# Side-chain replacements in a nanobody against a DsbA-family protein

The target is a putative DsbA-family dithiol-disulfide isomerase from Betaproteobacteria. Its site combines helical surfaces with neighbouring loops, and the binder, a nanobody, meets it mainly through CDR3 and CDR1.

Target sequence: MVTNLKIDVVSDIACPWCAVGIGNLMQAIDALGIREKINLEFQPFELNPSMPVGGQDAIEHLTQKYGMDEAQVKANQANIRARAKTAGYDFHPEGRKRVYNTFNCHRLLYWALLEKGSGAQHQLKHQLLKAYFEDASDMDEINTLLNAVDRAGLDRVAAREIIQSNQYVDEVKALEREYTQAGISAVPAVIFNNQSLISGAQSVESYQNAIEKILSDSAHSS

Starting nanobody: QVQLVETGGGLVQAGGSLRLSCAASGNISDAFYLGWYRQAPGKQRELVAAITINGKTKYADSVQGRFTISRDNAKNAVYLQMNSLTPEDTAVYFCNAAFNNGYSEDRVYKYWGQGTQVTVSS

This is the structural model for those sequences.
């Protein structure tokens, strides 16, 4: 008997390892031929919930937050870009210029899931990650977000109304609290069947092995 | 946990040369960044030379053309060849390695050696 697999990916648009992990996870799902058996949803996490309007210079942000120097920042960004390319994301070669608040991105992702389902949410997540990492776009500009909505095949007019209102503010904050209270302190975090947690971006093979084990364990526990 | 141990420091006359070595207990081939830093008495620690996982190098202006950083993944070591030394190069030299673990933005994990003294006499 084949059972559906529930996957919750706790992630943030600001997180370059989330792009790597999501890309590798989807490659693992496709390699296993189980895409039609998966219910995958993106759940909100904010790496920088206090980020002000206009954002912060990316080098300044990383040096202050993580105690890095500029040489380390640039070396790490080049390393992550190489990893992201194999995951299906061609990060901007000069890197992103600023770090932005991502709360509105999470409100739109919540809306996409609620109104159009997980496939639409995934398309929007993909376009938001491309806008930020591949295009190095200003994620505080409303048109950046609306263009990502258009590219995902979603209603630009509805998205504008959400951004300009308080829709989904409480729902997103409640979800963020739920995952932090459950012990999620770093992203990406992949939760299988509300039980098994895998932290950090994993290789395609590592995700395949984890999925196979979870499916095997489910069969034995029935 | 990576432990870094510097060797090769000592006393040398101006114009002389030294080669610093940094041996690691863990595998440094996965370090995206290896660096040599120095700290003179009463001064802030400063970057001297760095080498990335892809072999790209960076040098402080004050040492450009005189110092060469290299890595030997087979020996799990990083080196600093120091030529044409001057008394201004006198400092404690520290080895640094930086890694990432695939989460938390661009967060890195850094390890430092205990340092080796280099003294350049006139």
């Amino acid at each position: 008997m084949v059972t559906n697999l529930k996957i919750d990916v706790v992630s943030d648009i600001a997180c370059p390892w989330c792009a790597v992990g999501i890309g590798n996870l989807m490659q693992a799902i496709d390699a296993l031929g189980i895409r039609e058996k998966i219910n995958l949803e993106f759940q909100p996490f904010e790496l920088n919930p206090s980020m002000p309007v206009g954002g912060q210079d990316a080098i300044e942000h990383l040096t202050q937050k993580y105690g890095m120097d500029e040489a380390q920042v640039k070396a790490n960004q080049a390393n992550i870009r190489a990893r992201a390319k194999t995951a299906g994301y061609d990060f901007h070669p000069e890197g992103r210029k600023r770090v932005y608040n991502t709360f509105n991105c999470h409100r739109l992702l919540y809306w996409a899931l609620l109104e159009k389902g997980s496939g639409a949410q995934h398309q929007l997540k993909h376009q938001l990650l491309k806008a930020y990492f591949e295009d190095a776009s200003d994620m505080d500009e409303i048109n950046t977000l609306l263009n990502a909505v258009d590219r995902a095949g979603l209603d630009r007019v509805a998205a504008r109304e959400i951004i300009q209102s308080n829709q989904y503010v409480d729902e997103v904050k409640a979800l963020e609290r739920e995952y932090t209270q459950a012990g999620i302190s770093a992203v990406p975090a992949v939760i299988f069947n509300n039980q098994s947690l895998i932290s950090g971006a994993q290789s395609v093979e590592s995700y395949q092995n984890a999925i196979e084990k979870i499916l095997s364990d489910s069969a034995h526990s029935s | 946990q990576v432990q870094l141990v510097e060797t090769g420091g000592g006393l040398v006359q101006a114009g002389g040369s030294l080669r610093l070595s940094c041996a690691a207990s863990g595998n440094i081939s996965d370090a995206f960044y290896l660096g040599w830093y120095r700290q003179a008495p009463g001064k802030q620690r400063e970057l001297v030379a760095a080498i990335t996982i892809n072999g790209k190098t960076k040098y402080a202006d004050s040492v450009q053309g005189r110092f060469t950083i290299s890595r030997d993944n087979a020996k799990n070591a990083v080196y600093l060849q120091m030529n044409s030394l001057t008394p201004e190069d006198t400092a404690v030299y520290f080895c640094n390695a930086a890694f990432n673990n695939g989460y938390s933005e661009d967060r890195v994990y850094k390890y430092w050696g205990q340092g080796t003294q280099v003294t350049v006499s006139s």

All structures and outcomes here are model predictions, untested by experiment. Residues are numbered sequentially along each chain, not by an antibody scheme. Every replacement is made in the running best, initially the starting nanobody, and judged against it.

## G102V and D106I

What happens when two CDR3 residues become branched and hydrophobic? Predicted binding is far weaker, and the design has no reliable docked position. Originally, binder G102 makes a backbone hydrogen bond with target A201, while binder D106 forms a salt bridge with target R96 and contacts P16, L62, N76 and I80. Isoleucine cannot form that bridge, a plausible cost, though either replacement could be responsible.

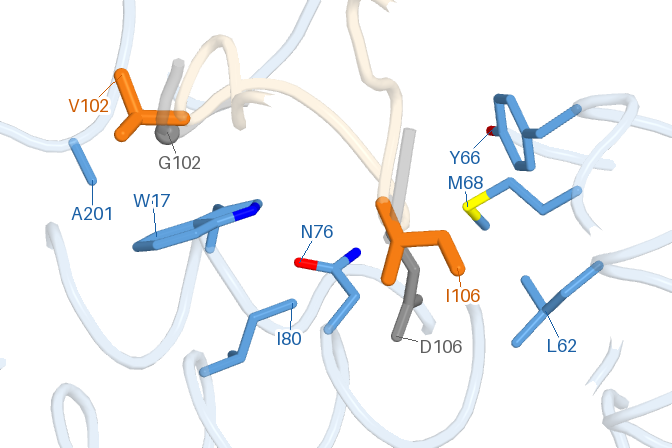
D106I and G102V near target W17, L62, N76 and A201, with old side chains gray, new ones orange and target residues blue. Dashes in these pictures mark polar contacts in a single prediction; a bond that most other predictions lack is treated as absent in the text.

## Y33N

Can asparagine stand in for this CDR1 tyrosine? The design is predicted to bind far more weakly, and the model cannot place it with confidence. Binder Y33 lies against A71, Q72 and A75 on a target helix. A small polar amide probably cannot cover that patch as a broad ring does.

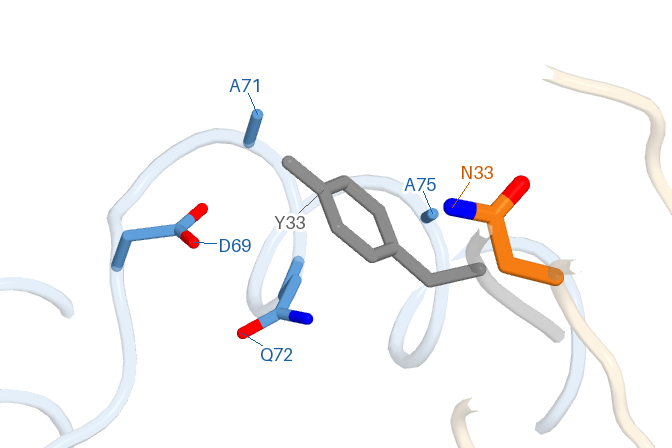
Y33N beside target D69, A71, Q72 and A75.

## F32Y

What does a hydroxyl do on the neighbouring CDR1 ring? Predicted affinity decreases. Binder residue 32 touches target A75, N76 and N79 both before and after, so the contacts do not explain the drop. One possibility is that the hydroxyl sheds water without finding a partner.

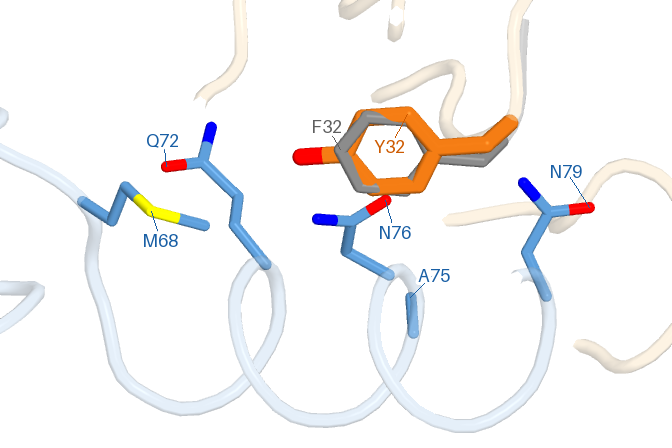
F32Y with target A75, N76 and N79.

## S104G

How does CDR3 fare without this serine side chain? The replacement is predicted to be harmful. Binder residue 104 keeps its backbone pairing with target V187 but loses a backbone hydrogen bond to target Y66. Binder E105 also loses its bond to target W17, although binder Y103 gains contact with target S199. Glycine's flexibility may loosen the loop.

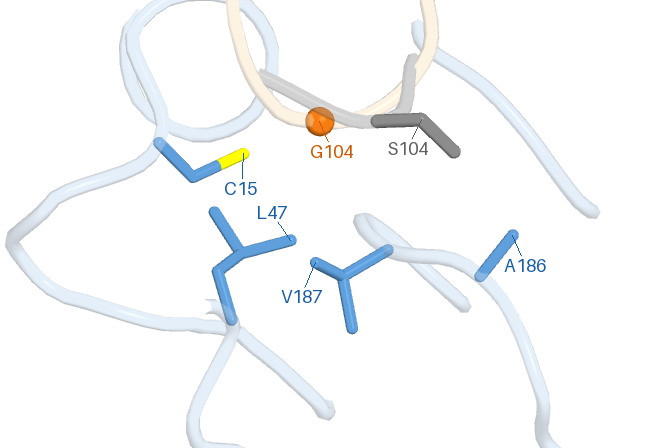
S104G near target C15, L47, A186 and V187.

## Y33N and E105Y

What if asparagine in CDR1 accompanies a new tyrosine in CDR3? Predicted binding is much weaker, with no dependable arrangement of the complex. Binder E105 normally forms a salt bridge with target K65 and hydrogen bonds with N48, H61 and Y66, a network tyrosine is unlikely to reproduce. However, Y33N alone has a similar outcome, so the effect of E105Y is unknown.

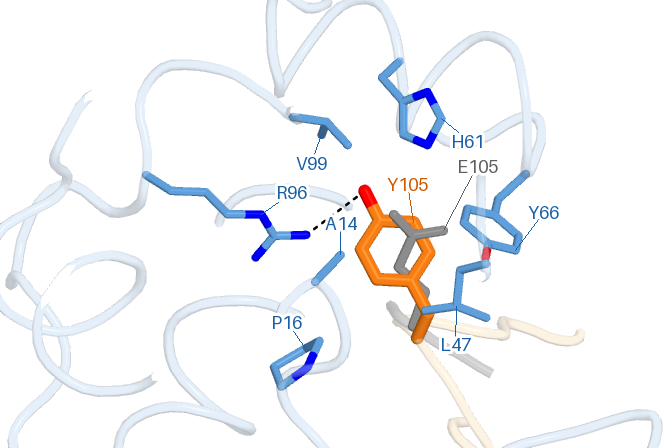
E105Y among target residues including L47, H61 and Y66.

## G102Y

How does a large ring compare with glycine in CDR3? It is predicted to be harmless, though no improvement, and the running best stays. Binder Y102 keeps the backbone bond to target A201 and adds contact with target W17. Binder N100 gains a hydrogen bond to target N79, while binder E105 loses its bond to W17. There seems to be room for a ring, with gains and losses perhaps cancelling.

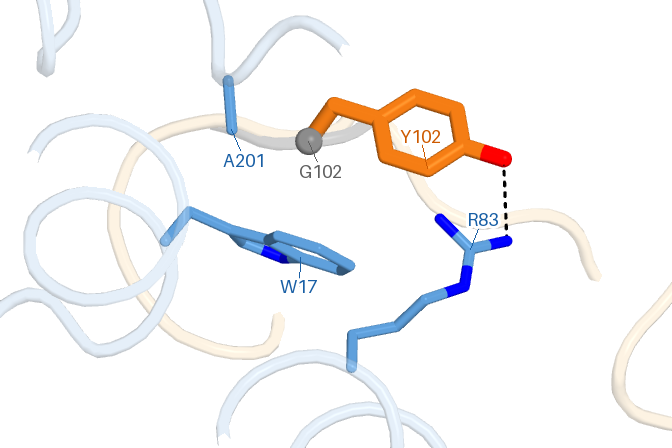
G102Y beside target W17, R83 and A201.

## G102R

And arginine at the same position? This design is predicted to bind more weakly. Like tyrosine, binder R102 reaches target W17 and preserves the bond to A201, but it also brings a positive charge close to target R83. Since a bulky neutral ring is tolerated, repulsion is the likelier cause than size.

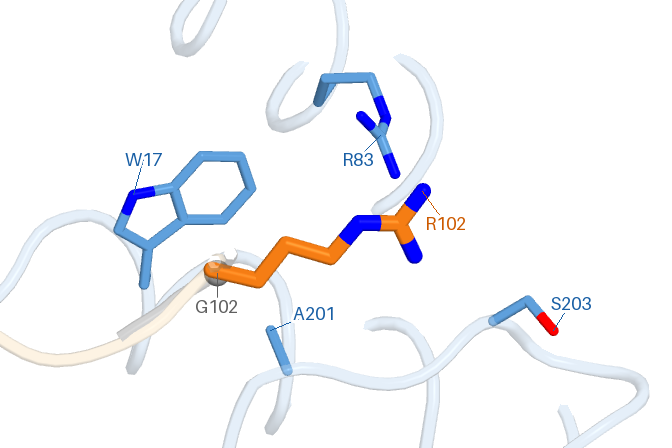
G102R near target W17, R83, A201 and S203.

## Y33H and N96D

What follows from histidine in CDR1 together with aspartate at the base of CDR3? Predicted affinity decreases sharply, and the docking becomes uncertain. Both original residues meet target Q72, binder Y33 with its ring and binder N96 through a hydrogen bond. Histidine is smaller and more polar than tyrosine, and aspartate lacks asparagine's donor group. Either change could matter.

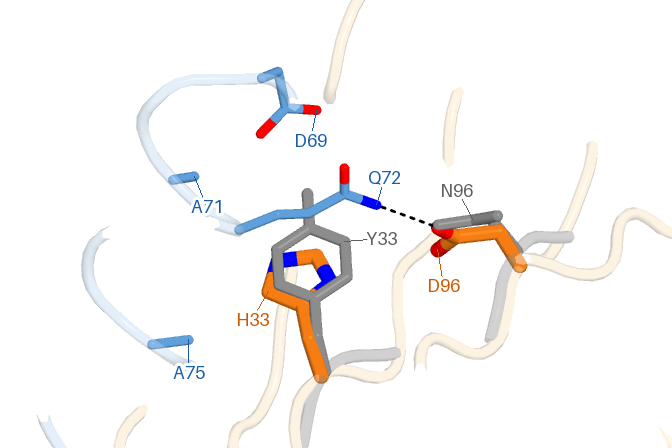
Y33H and N96D with target D69, A71, Q72 and A75.

## F32Q and D106L

How about glutamine in CDR1 with leucine in CDR3? The pair is predicted to be very harmful, and no trustworthy complex emerges. It removes both the binder ring covering target A75, N76 and N79 and the charge that pairs with target R96. Both designs lacking D106 fare badly, but each carries a second replacement, so its importance remains an inference.

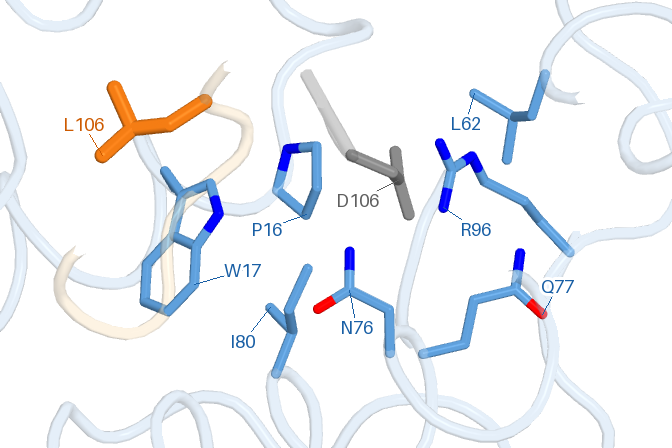
D106L, laid onto the earlier design's pose, near target P16, L62, I80 and R96.

## Y33F

What happens when the CDR1 tyrosine loses only its hydroxyl? Predicted binding is stronger, and this design becomes the running best. Binder F33 touches the same target residues, A71, Q72 and A75, while binder D106 loses contact with target I80 and binder V108 with target N76. The contacts do not account for the gain. Taken with Y33N, it suggests that this alanine-rich patch prefers a broad, nonpolar side chain.

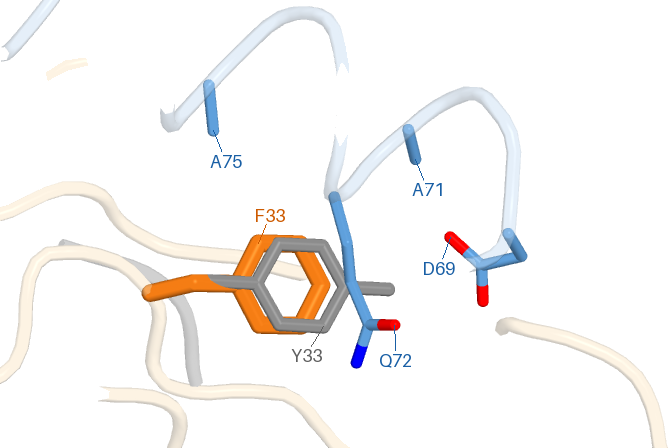
Y33F against target A71, Q72 and A75.

## R107T

Does it matter if this CDR3 arginine becomes a short, neutral threonine? Predicted affinity is about unchanged, so R107 stays. The binder arginine rests against target Y66, which threonine only grazes. That contact apparently contributes little.

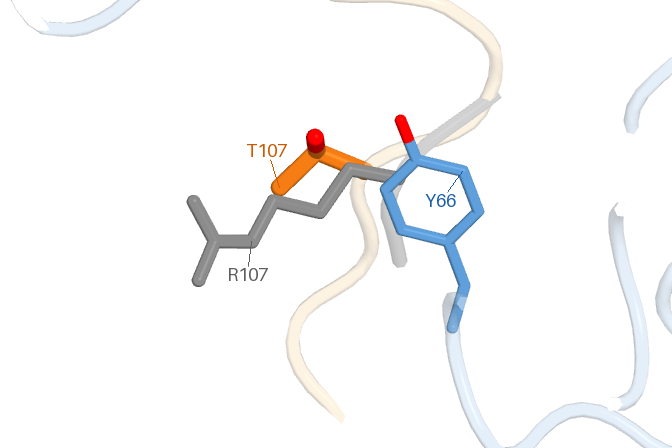
R107T next to target Y66.

## F32Y and F33G

What comes of changing both CDR1 rings at once? The design is predicted to bind much more weakly, and its position on the target is unresolved. Glycine leaves no side chain to cover target A71, Q72 and A75. F32Y already carries a predicted cost alone, and removing the adjacent ring probably deepens it.

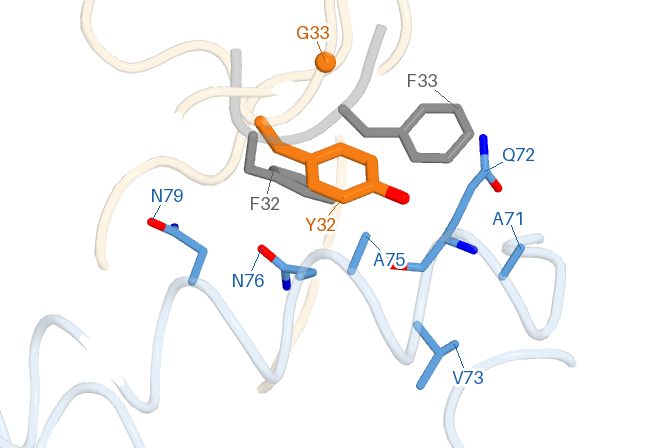
F32Y and F33G by target A71, Q72, A75, N76 and N79.

## A98L and G102F

What do two larger hydrophobic side chains do in CDR3? Predicted affinity increases, and both enter the running best. Binder L98 reaches target Q72, where alanine has no steady contact. Binder F102 keeps its backbone bond to target A201 and nestles against W17, R83 and A201. Binder N100 shifts its hydrogen bond from target N76 to N79, and binder S104 gains one to the backbone of target V187.

Phenylalanine may suit this spot because it can lie against tryptophan and arginine without charge repulsion. Yet the similar G102Y brings no gain alone, and neither replacement here can be credited separately.

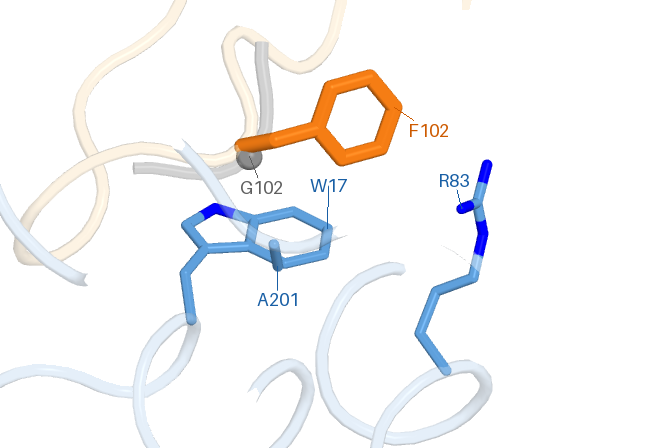
G102F with target W17, R83 and A201.

## N101T and Y109E

What is the effect of threonine and glutamate at two peripheral CDR3 positions? The design is predicted to bind more tightly and takes over as the running best. Binder residue 101 only brushes target W17 in either form, residue 109 has no steady target contact, and binder Y103 loses contact with target G200. The contacts offer no explanation, though loop shape or overall charge might play a part.

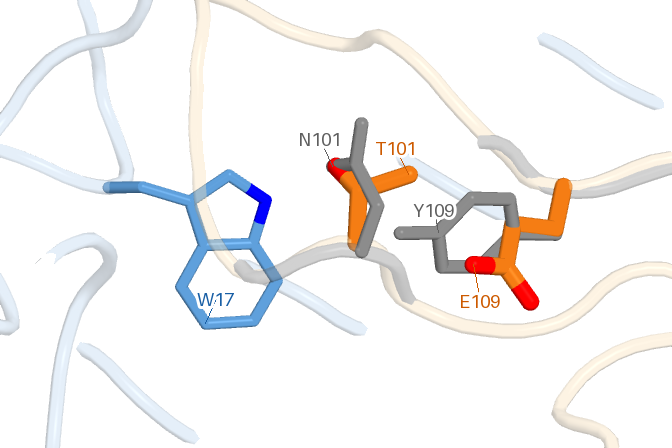
N101T and Y109E, with target W17.

## N54D

Does a negative charge in CDR2 make a difference? Predicted binding stays about level, and N54 is retained. Neither side chain holds a steady contact with the target, which fits the outcome. Binder F102 loses some contact with target A201, at no evident cost.

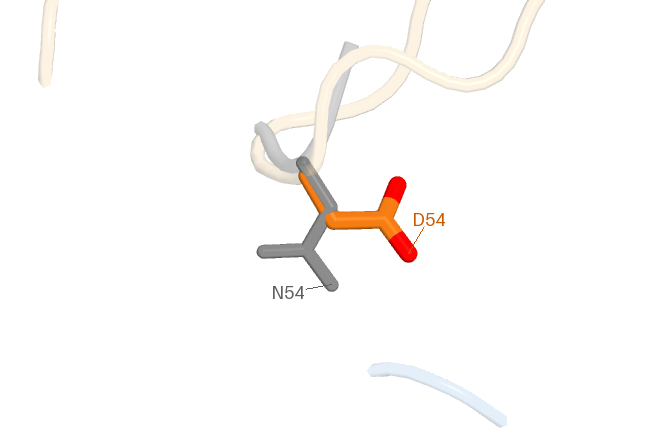
N54D, with no target residue close enough to be drawn.

## F32Y and Y103L

What if tyrosine in CDR1 is combined with leucine in CDR3? Predicted binding is far weaker, so the running best stands. Binder Y32 keeps only N79 of that position's three target partners. Binder residue 103 moves from target A186 to W17 and A201, pairing with the A201 backbone. Binder F102 loses contact with target R83, and binder N100 and S104 lose hydrogen bonds to target N79 and Y66. The loop appears to shift, but F32Y has its own predicted cost, so Y103L cannot take all the blame.

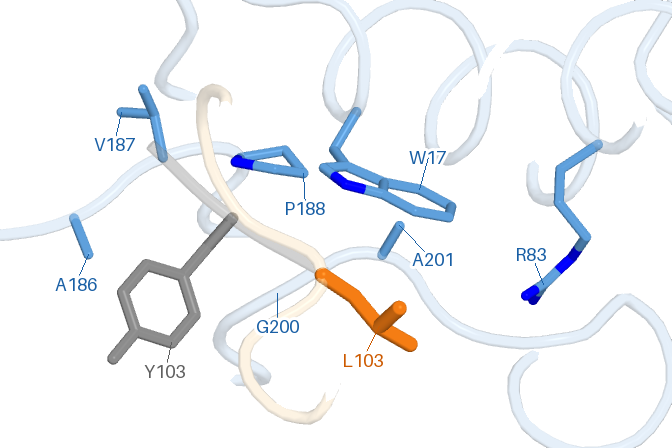
Y103L among target W17, R83, A186, V187 and A201.

## The overall best design

The best design carries Y33F, A98L, N101T, G102F and Y109E. It is predicted to bind far more tightly than the starting nanobody, with a confidently modelled interface.

Final nanobody: QVQLVETGGGLVQAGGSLRLSCAASGNISDAFFLGWYRQAPGKQRELVAAITINGKTKYADSVQGRFTISRDNAKNAVYLQMNSLTPEDTAVYFCNALFNTFYSEDRVEKYWGQGTQVTVSS

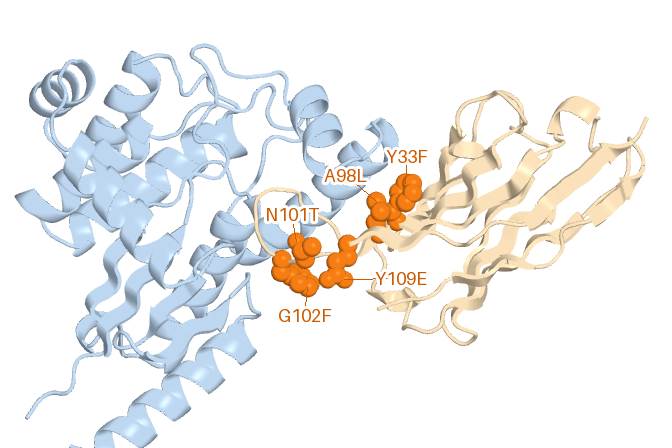
The final complex, with the target pale blue, the binder pale orange and side chains that differ from the start as orange spheres.

## What this target wants from a binder

The predictions favor phenylalanine at binder positions 32 and 33, covering the target helix from Q72 to N79. Tyrosine does less well at either position, and asparagine at 33 is especially costly.

In CDR3, they favor serine over glycine at 104, whose backbone pairs with target V187. Binder E105 and D106 form modelled salt bridges with target K65 and R96, and binder Y103 rests on target A186. These three are prudent to keep, as is N96 with its bond to target Q72, although none is replaced alone.

Binder position 102 accepts a neutral aromatic ring beside target W17 and R83, but a positive charge there is best avoided. F102 with L98, and T101 with E109, are favored as pairs. Binder positions 54 and 107 appear tolerant, on the evidence of one replacement each.